User: An arginine on a helix of this archaeal acetyltransferase faces the loops of a nanobody. I want to understand that site and its surroundings.

Target: MRSDSRFKNKGHRTKGKIDIGCDVWVGADSTILGGVNVGHGAIIGADSVVTKDVEPYSIVAGNPAKHIKYRFSEKIRNQLLELKWWEWDEEKIERNKKFFSTDLREVDDVYSLIR

Starting nanobody: QVQLVESGGGVVQAGGSLRLSCAASGSVDDDDIMAWYRQAPGNVRRLVAAIDLVISSINYEDSVRGRFTISRDNAENTVSLQMNSLKPEDTAIYYCNVQNLGFPSPSAGQSWGQGTQVTVSS

This is the structural model for those sequences.
Amino acid sequence: MRSDSRFKNKGHRTKGKIDIGCDVWVGADSTILGGVNVGHGAIIGADSVVTKDVEPYSIVAGNPAKHIKYRFSEKIRNQLLELKWWEWDEEKIERNKKFFSTDLREVDDVYSLIR
Amino acid sequence: QVQLVESGGGVVQAGGSLRLSCAASGSVDDDDIMAWYRQAPGNVRRLVAAIDLVISSINYEDSVRGRFTISRDNAENTVSLQMNSLKPEDTAIYYCNVQNLGFPSPSAGQSWGQGTQVTVSS
Repeated sequence: MRSDSRFKNKGHRTKGKIDIGCDVWVGADSTILGGVNVGHGAIIGADSVVTKDVEPYSIVAGNPAKHIKYRFSEKIRNQLLELKWWEWDEEKIERNKKFFSTDLREVDDVYSLIR
Repeated sequence: QVQLVESGGGVVQAGGSLRLSCAASGSVDDDDIMAWYRQAPGNVRRLVAAIDLVISSINYEDSVRGRFTISRDNAENTVSLQMNSLKPEDTAIYYCNVQNLGFPSPSAGQSWGQGTQVTVSS
């Protein structure tokens, strides 16, 4: 059902804390068990049951959810995690609009985009 | 961003069928999510169906499950919504959507069509 939702906030005051990173997509009718951490930029397919931590920028689906693929190459994922763009202030976001409007699946080095 | 053009809307009696089509100009990656949303008068835009080619995941809003079928034609770069057993409450403007998953932020990667009206008379 919901395929376009963006969670910006971690799990909030729920039994068995669920920690959800920024830029996470959660498919409709999915369940995330308590104690699970969902990494930044992850995608959870519809009708999934997430029983284990989900790595950043991983696409998982199924019951139980299994890793299908990563959104980006290992190099790009590591660079995104080092950059922590979700922590950038307004000024840094403004000067890096090109980074936000670039399809990172086709780049070789994210730092070449950063100002 | 891709440009999206919907077609196939119209007026139909309750119990009837319509097929919506959305043509995308530009590149849509297999990883990208294609979807249909709808907005009834006085309401917010809500997801109707979404299709993800990577895992062949298909999502439907509960009220349309079993009646609507989303499909994607890679050769034509189109996504379609077959709507059967239509009800008056399905009356809405239907919007095509593409979510590019290559952008760091999902909001930067969304493209929307202009919408096509579907009216179901009782």

Model: That is the target's R105, numbering each chain sequentially rather than by an antibody scheme. Every structure and binding effect here is a prediction, however plausible, and none is measured. All mutations are in the nanobody, and each candidate is built on and compared with the best design so far.

User: Categorise P104->Q: is it predicted to enhance affinity, reduce it or leave it alone?

Model: Strongly affinity-reducing, by prediction. This CDR3 proline rests against the target's F99, F100 and L104, and with glutamine no reliable complex emerges. A flexible, polar side chain probably suits that greasy patch poorly, and the loop loses proline's stiffness.

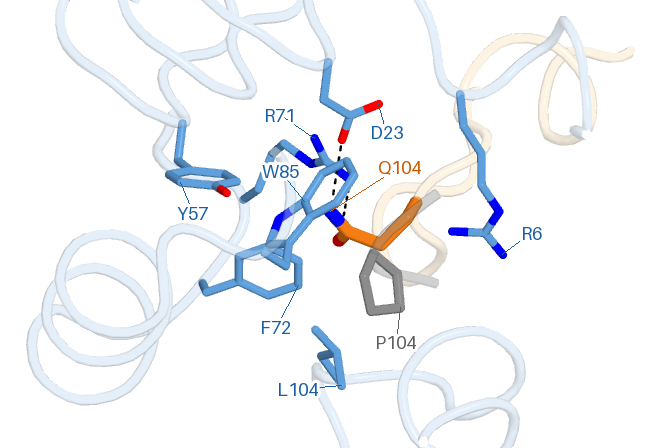
P104->Q near target R71, W85 and L104, with the old side chain gray, the new one orange and target residues blue. Here and below, any dashes link polar atoms that lie close in one sampled model; the discussion ignores those that don't recur across predictions.

User: True or false: G102->Y/F103->Y/S105->E is expected to bind less tightly.

Model: True, modelled binding is weaker. In CDR3, G102 and F103 originally make backbone hydrogen bonds to target L104 and R71 respectively, while S105 grazes target D23. The candidate's placement is uncertain, so no single mutation can be blamed.

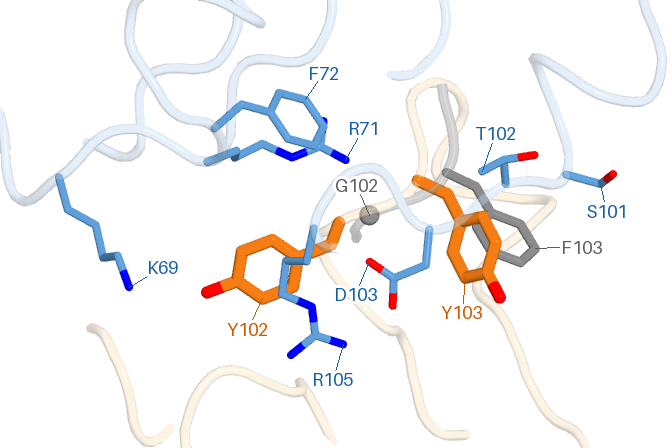
G102->Y and F103->Y beside target R71, D103 and R105.

User: Sort D31->G/S57->F/G102->L: stronger, weaker or unchanged in the predictions?

Model: A much weaker predicted binder, with no dependable pose. It removes CDR1's salt bridge to target K69 and the CDR2 hydroxyl that bonds to the backbone of target A46, and may crowd the glycine's close approach.

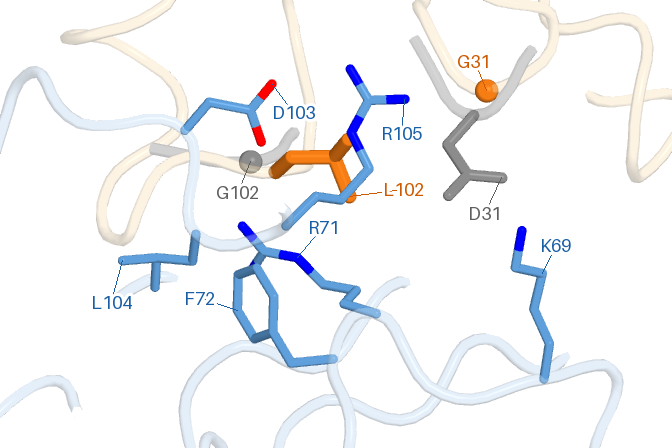
D31->G and G102->L near target K69, L104 and R105.

User: Which category fits D31->N/P106->V/A108->Y?

Model: Affinity-neutral in the model, so it is not kept. N31 trades the salt bridge for contact with target I59 and K69. V106 adds a backbone hydrogen bond to target D23, and Y108 leans on target F100, which alanine only brushed. Gains and losses may cancel.

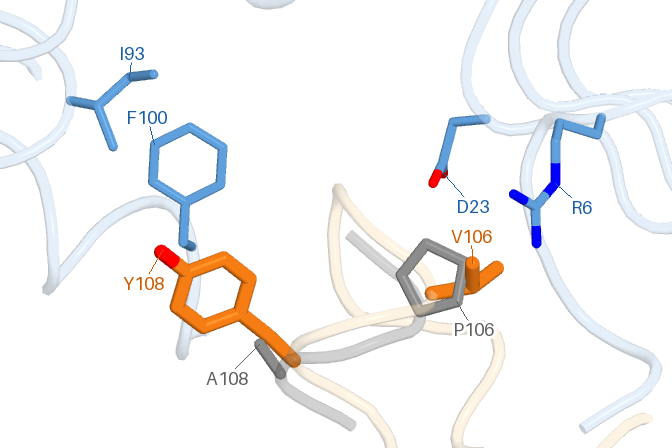
P106->V and A108->Y near target D23 and F100.

User: True or false: D32->N/L101->S loosens predicted binding.

Model: True, and by a lot. D32 in CDR1 pairs with target R105, while L101 in CDR3 lies against target I43 and hydrogen-bonds through its backbone to R71. With both the charge and the hydrophobic side chain gone, the model cannot place the nanobody reliably.

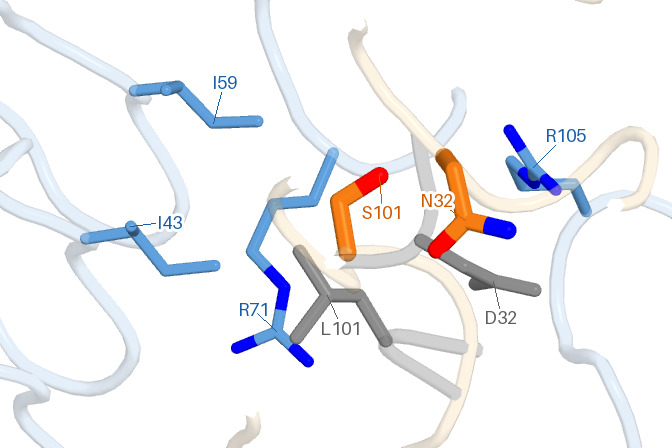
D32->N and L101->S with target I43, R71 and R105.

User: Which bin for G102->N/F103->Y?

Model: Weaker binder, as computed. Both positions keep their backbone bonds, but N102 now presses on target R105, which loses its salt bridge with the nanobody's D32. I infer that a side chain at 102 intrudes on the arginine, though the tyrosine may contribute.

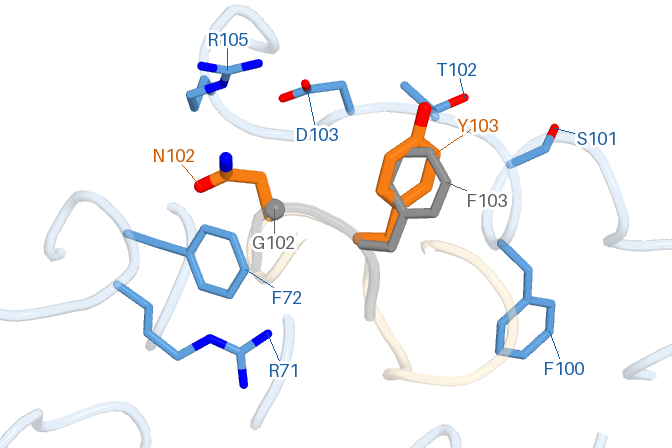
G102->N and F103->Y beside target S101, D103 and R105.

User: How would you categorise L101->V/F103->S/P104->Y?

Model: Predicted to be sharply affinity-reducing, without a trustworthy pose. It shortens the leucine on target I43, removes the ring lying along target S101 to D103, and again replaces the proline. Losing that proline could be enough, given the glutamine result.

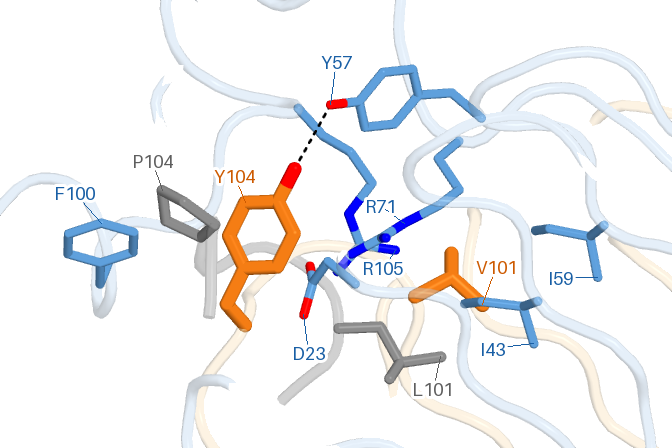
L101->V and P104->Y near target I43, R71 and F100.

User: True or false: F103->G/Q110->H should bind less tightly.

Model: False; predicted binding is roughly equal, and the starting design stays. G103 gives up the ring's contacts but keeps the backbone bond to target R71, and the nanobody's S105 gains a hydrogen bond to target D23. Position 110 has no lasting contact either way. The ring appears dispensable.

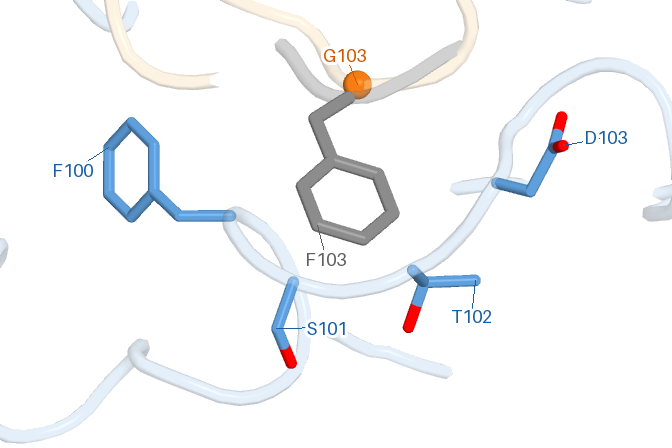
F103->G beside target F100, S101, T102 and D103.

User: Where do you sort I55->V/N100->D/S105->L?

Model: Among the weaker predicted binders. Originally, I55 in CDR2 touches target I68, N100 in CDR3 hydrogen-bonds to target R105, and S105 skims target D23. The new arrangement is too uncertain to show which change hurts.

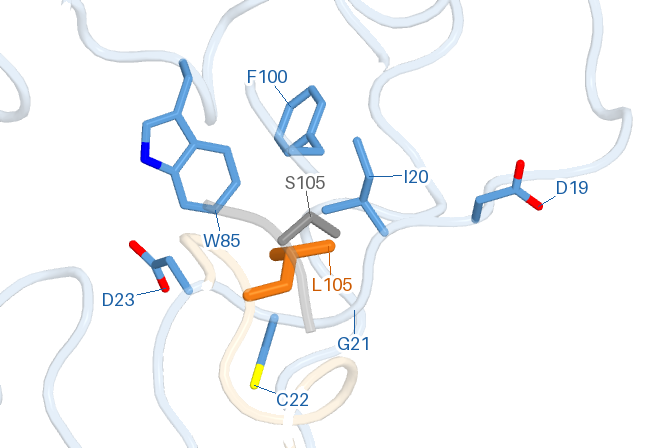
S105->L near target D23, W85 and F100.

User: And the category for N100->D alone?

Model: Affinity-reducing, in the prediction. The hydrogen bond to target R105 becomes a salt bridge, but the aspartate also sits near target D103, and the pose shifts. Repulsion between the acids plausibly outweighs the new pairing.

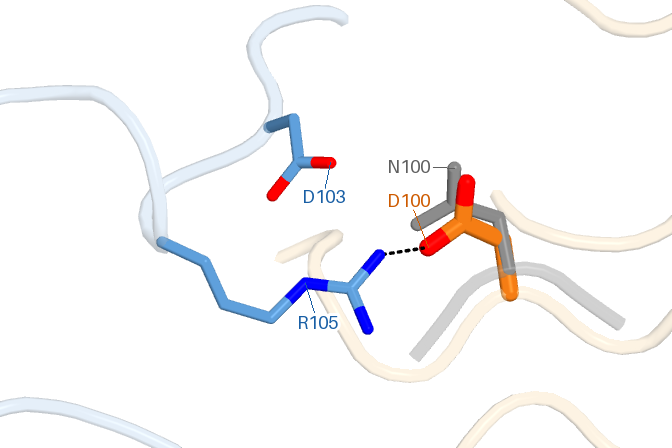
N100->D with target D103 and R105.

User: True or false: D31->I/D32->S weakens modelled binding.

Model: True, greatly. These CDR1 aspartates form the salt bridges to target K69 and R105, and without them no convincing pose appears. Since an earlier candidate tolerates asparagine at 31, I suspect D32 matters more, though it is never changed alone.

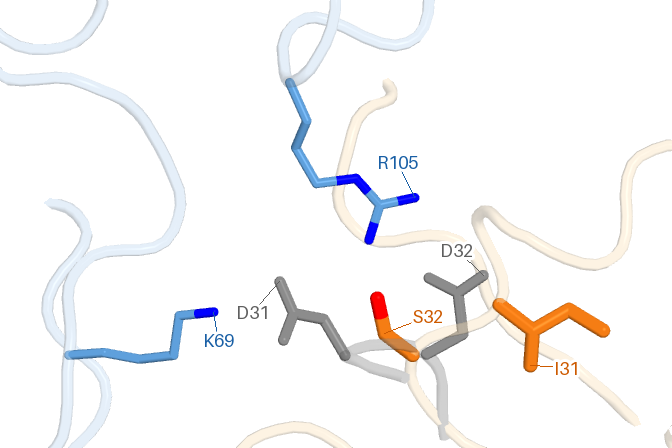
D31->I and D32->S, laid onto the earlier design's pose, with target K69 and R105.

User: Stronger, weaker or no change for D31->E/I33->L/A35->V?

Model: Much weaker, by prediction, and its placement is unresolved. Glutamate keeps the charge facing target K69, leucine reshapes the side chain on target W25, and position 35 had no steady contact. These are mild CDR1 substitutions, and the contacts don't explain so large a drop.

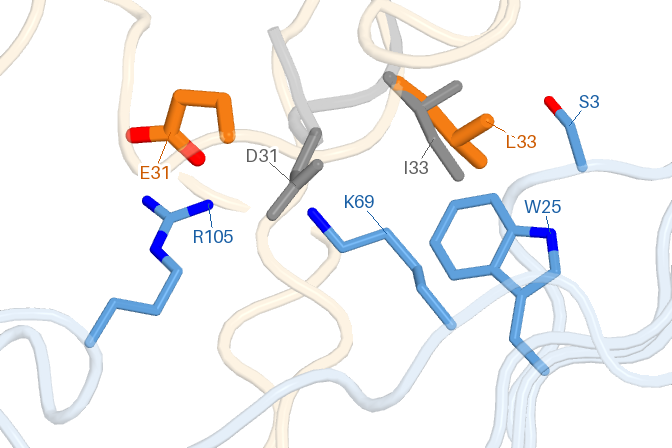
D31->E and I33->L, laid onto the earlier design's pose, with target W25, K69 and R105.

User: Categorise N59->T/L101->D.

Model: Computed as affinity-reducing, with no settled pose. N59 in CDR2 ordinarily nestles against target A28 and A46. Aspartate at 101 would put a charge where leucine covers target I43, a likely cost.

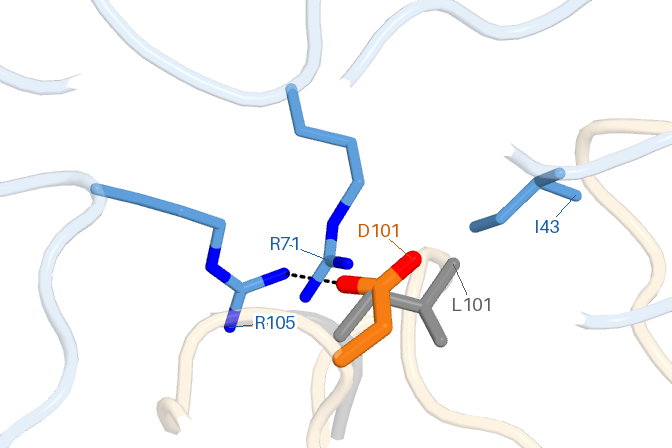
L101->D near target I43, R71 and R105.

User: True or false: I55->T/N100->R is a looser binder in the model.

Model: True, it is predicted to bind less tightly. T55 touches target A61 instead of I68, and R100 holds no steady contact where asparagine bonded to target R105. With both an acid and a base nearby on the target, position 100 may be best left neutral.

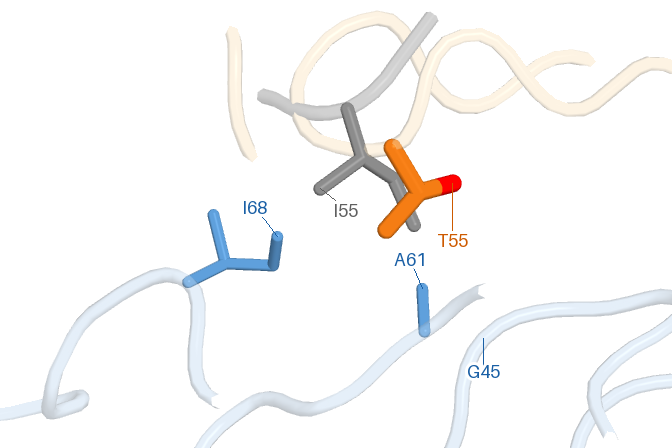
I55->T near target G45, A61 and I68.

User: Which bin takes N59->Q/L101->D?

Model: Weaker predicted binder, again without a clear pose. Glutamine fares like threonine at the position facing target A28 and A46. That points toward the shared aspartate near target I43, although both replacements at 59 could also hurt.

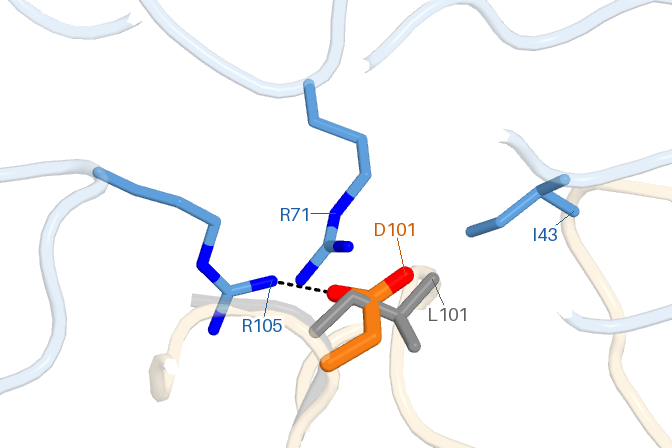
L101->D beside target I43, R71 and R105.

User: What category does Q99->K fall into?

Model: Affinity-enhancing, as predicted, and it becomes the best design so far. Glutamine in CDR3 only brushes target W25, whereas lysine lies against it, as a long, positively charged side chain can on an aromatic ring. The pose also shifts and the nanobody's S105 meets target W85, so the benefit may be partly indirect.

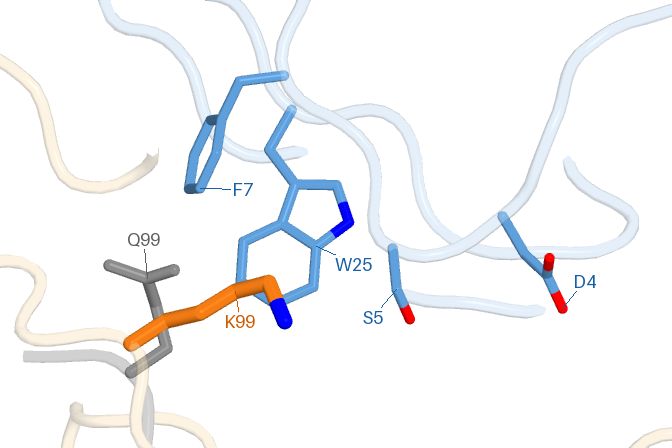
Q99->K near target D4, F7 and W25.

User: True or false: adding D52->L/P106->L lowers predicted affinity.

Model: False; it is expected to bind more tightly, and both mutations carry forward. In CDR2, an aspartate with no steady partner becomes a leucine touching target I43. P106, against target R71 in the shifted pose, becomes a leucine that contacts target D23 and W25 and bonds to D23 through its backbone. Unlike proline, leucine has a backbone NH to offer. The nanobody's I55 loses contact with target A61, but added hydrophobic cover from either leucine may outweigh that.

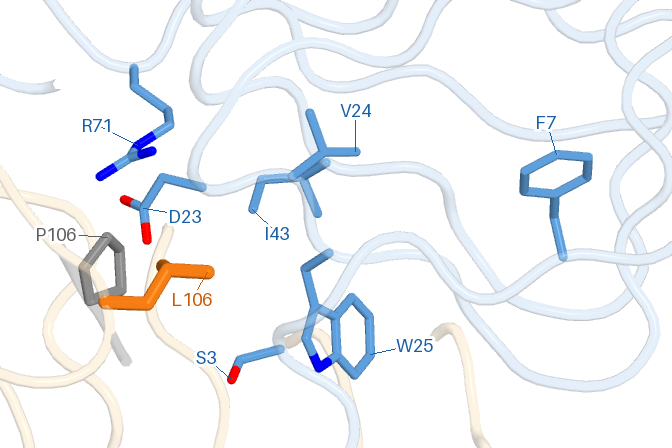
P106->L among target D23, W25, I43 and R71.

User: Sort D29->S/K99->Q/F103->R.

Model: Stronger binder in the model, and the new best design so far. R103 keeps the backbone bond to target R71 and adds a hydrogen bond to the backbone of target S101. S29 in CDR1 gives up a salt bridge to target R105, and K99, which by now has no steady contact, reverts to glutamine. Elsewhere, I55 gains target I59 and A61, and S105 gains target F100, while L52 leaves target I43. The credit cannot be divided among the mutations.

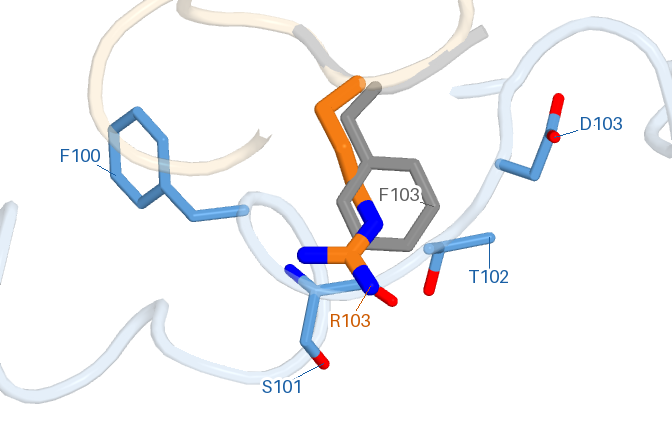
F103->R beside target F100, S101, T102 and D103.

User: How do you categorise S57->Y/A108->E?

Model: Affinity-reducing in the prediction, so it is dropped. Y57 rests on target G45 and A46 but loses serine's hydrogen bond, and E108 abandons alanine's contact with target F100. The nanobody's N59 also leaves target A28, and its framework R65 loses a salt bridge to target D29. Bulk at 57 may push that edge away, while glutamate is a poor partner for an aromatic ring.

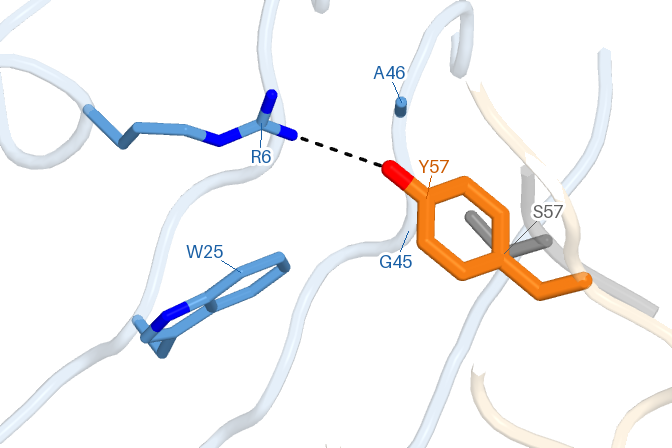
S57->Y near target W25, G45 and A46.

User: Which design comes out best overall?

Model: The one carrying D29->S/D52->L/F103->R/P106->L. It is predicted to bind far better than the start, with a confidently modelled interface.

Final nanobody: QVQLVESGGGVVQAGGSLRLSCAASGSVSDDDIMAWYRQAPGNVRRLVAAILLVISSINYEDSVRGRFTISRDNAENTVSLQMNSLKPEDTAIYYCNVQNLGRPSLSAGQSWGQGTQVTVSS

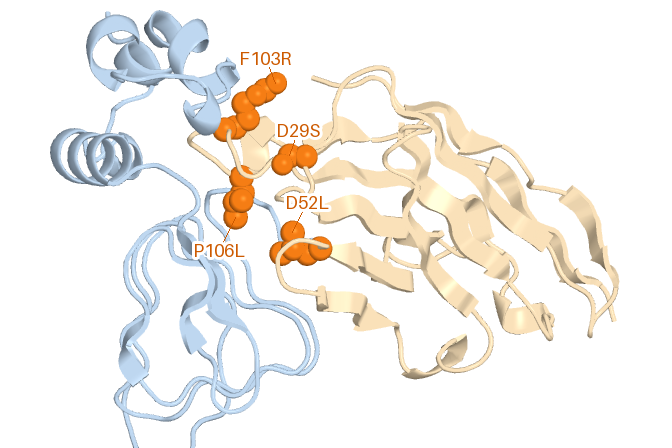
The whole final complex, with the target pale blue, the nanobody pale orange and side chains that differ from the start as orange spheres.

User: What does this target want from a binder?

Model: The predictions favor a CDR3 whose backbone bonds to target R71, L104 and D23. Along it, they favor leucine at 101 on target I43, glycine at 102, proline at 104 against target F99, F100 and L104, and leucine at 106 on target W25. Position 103 is more permissive, with arginine able to reach the backbone of target S101.

Around target R105, they favor aspartate at 32 and neutral asparagine at 100, while the acid at 29 is expendable. In CDR2, they favor isoleucine at 55 against target I59, A61 and I68, and a small hydrogen-bonding serine at 57.

They disfavor replacing the proline at 104 and putting either charge at 100. Less certainly, since these changes only occur alongside others, they disfavor side chains at 102, polar residues at 101, bulk at 57 and losing the acid at 32.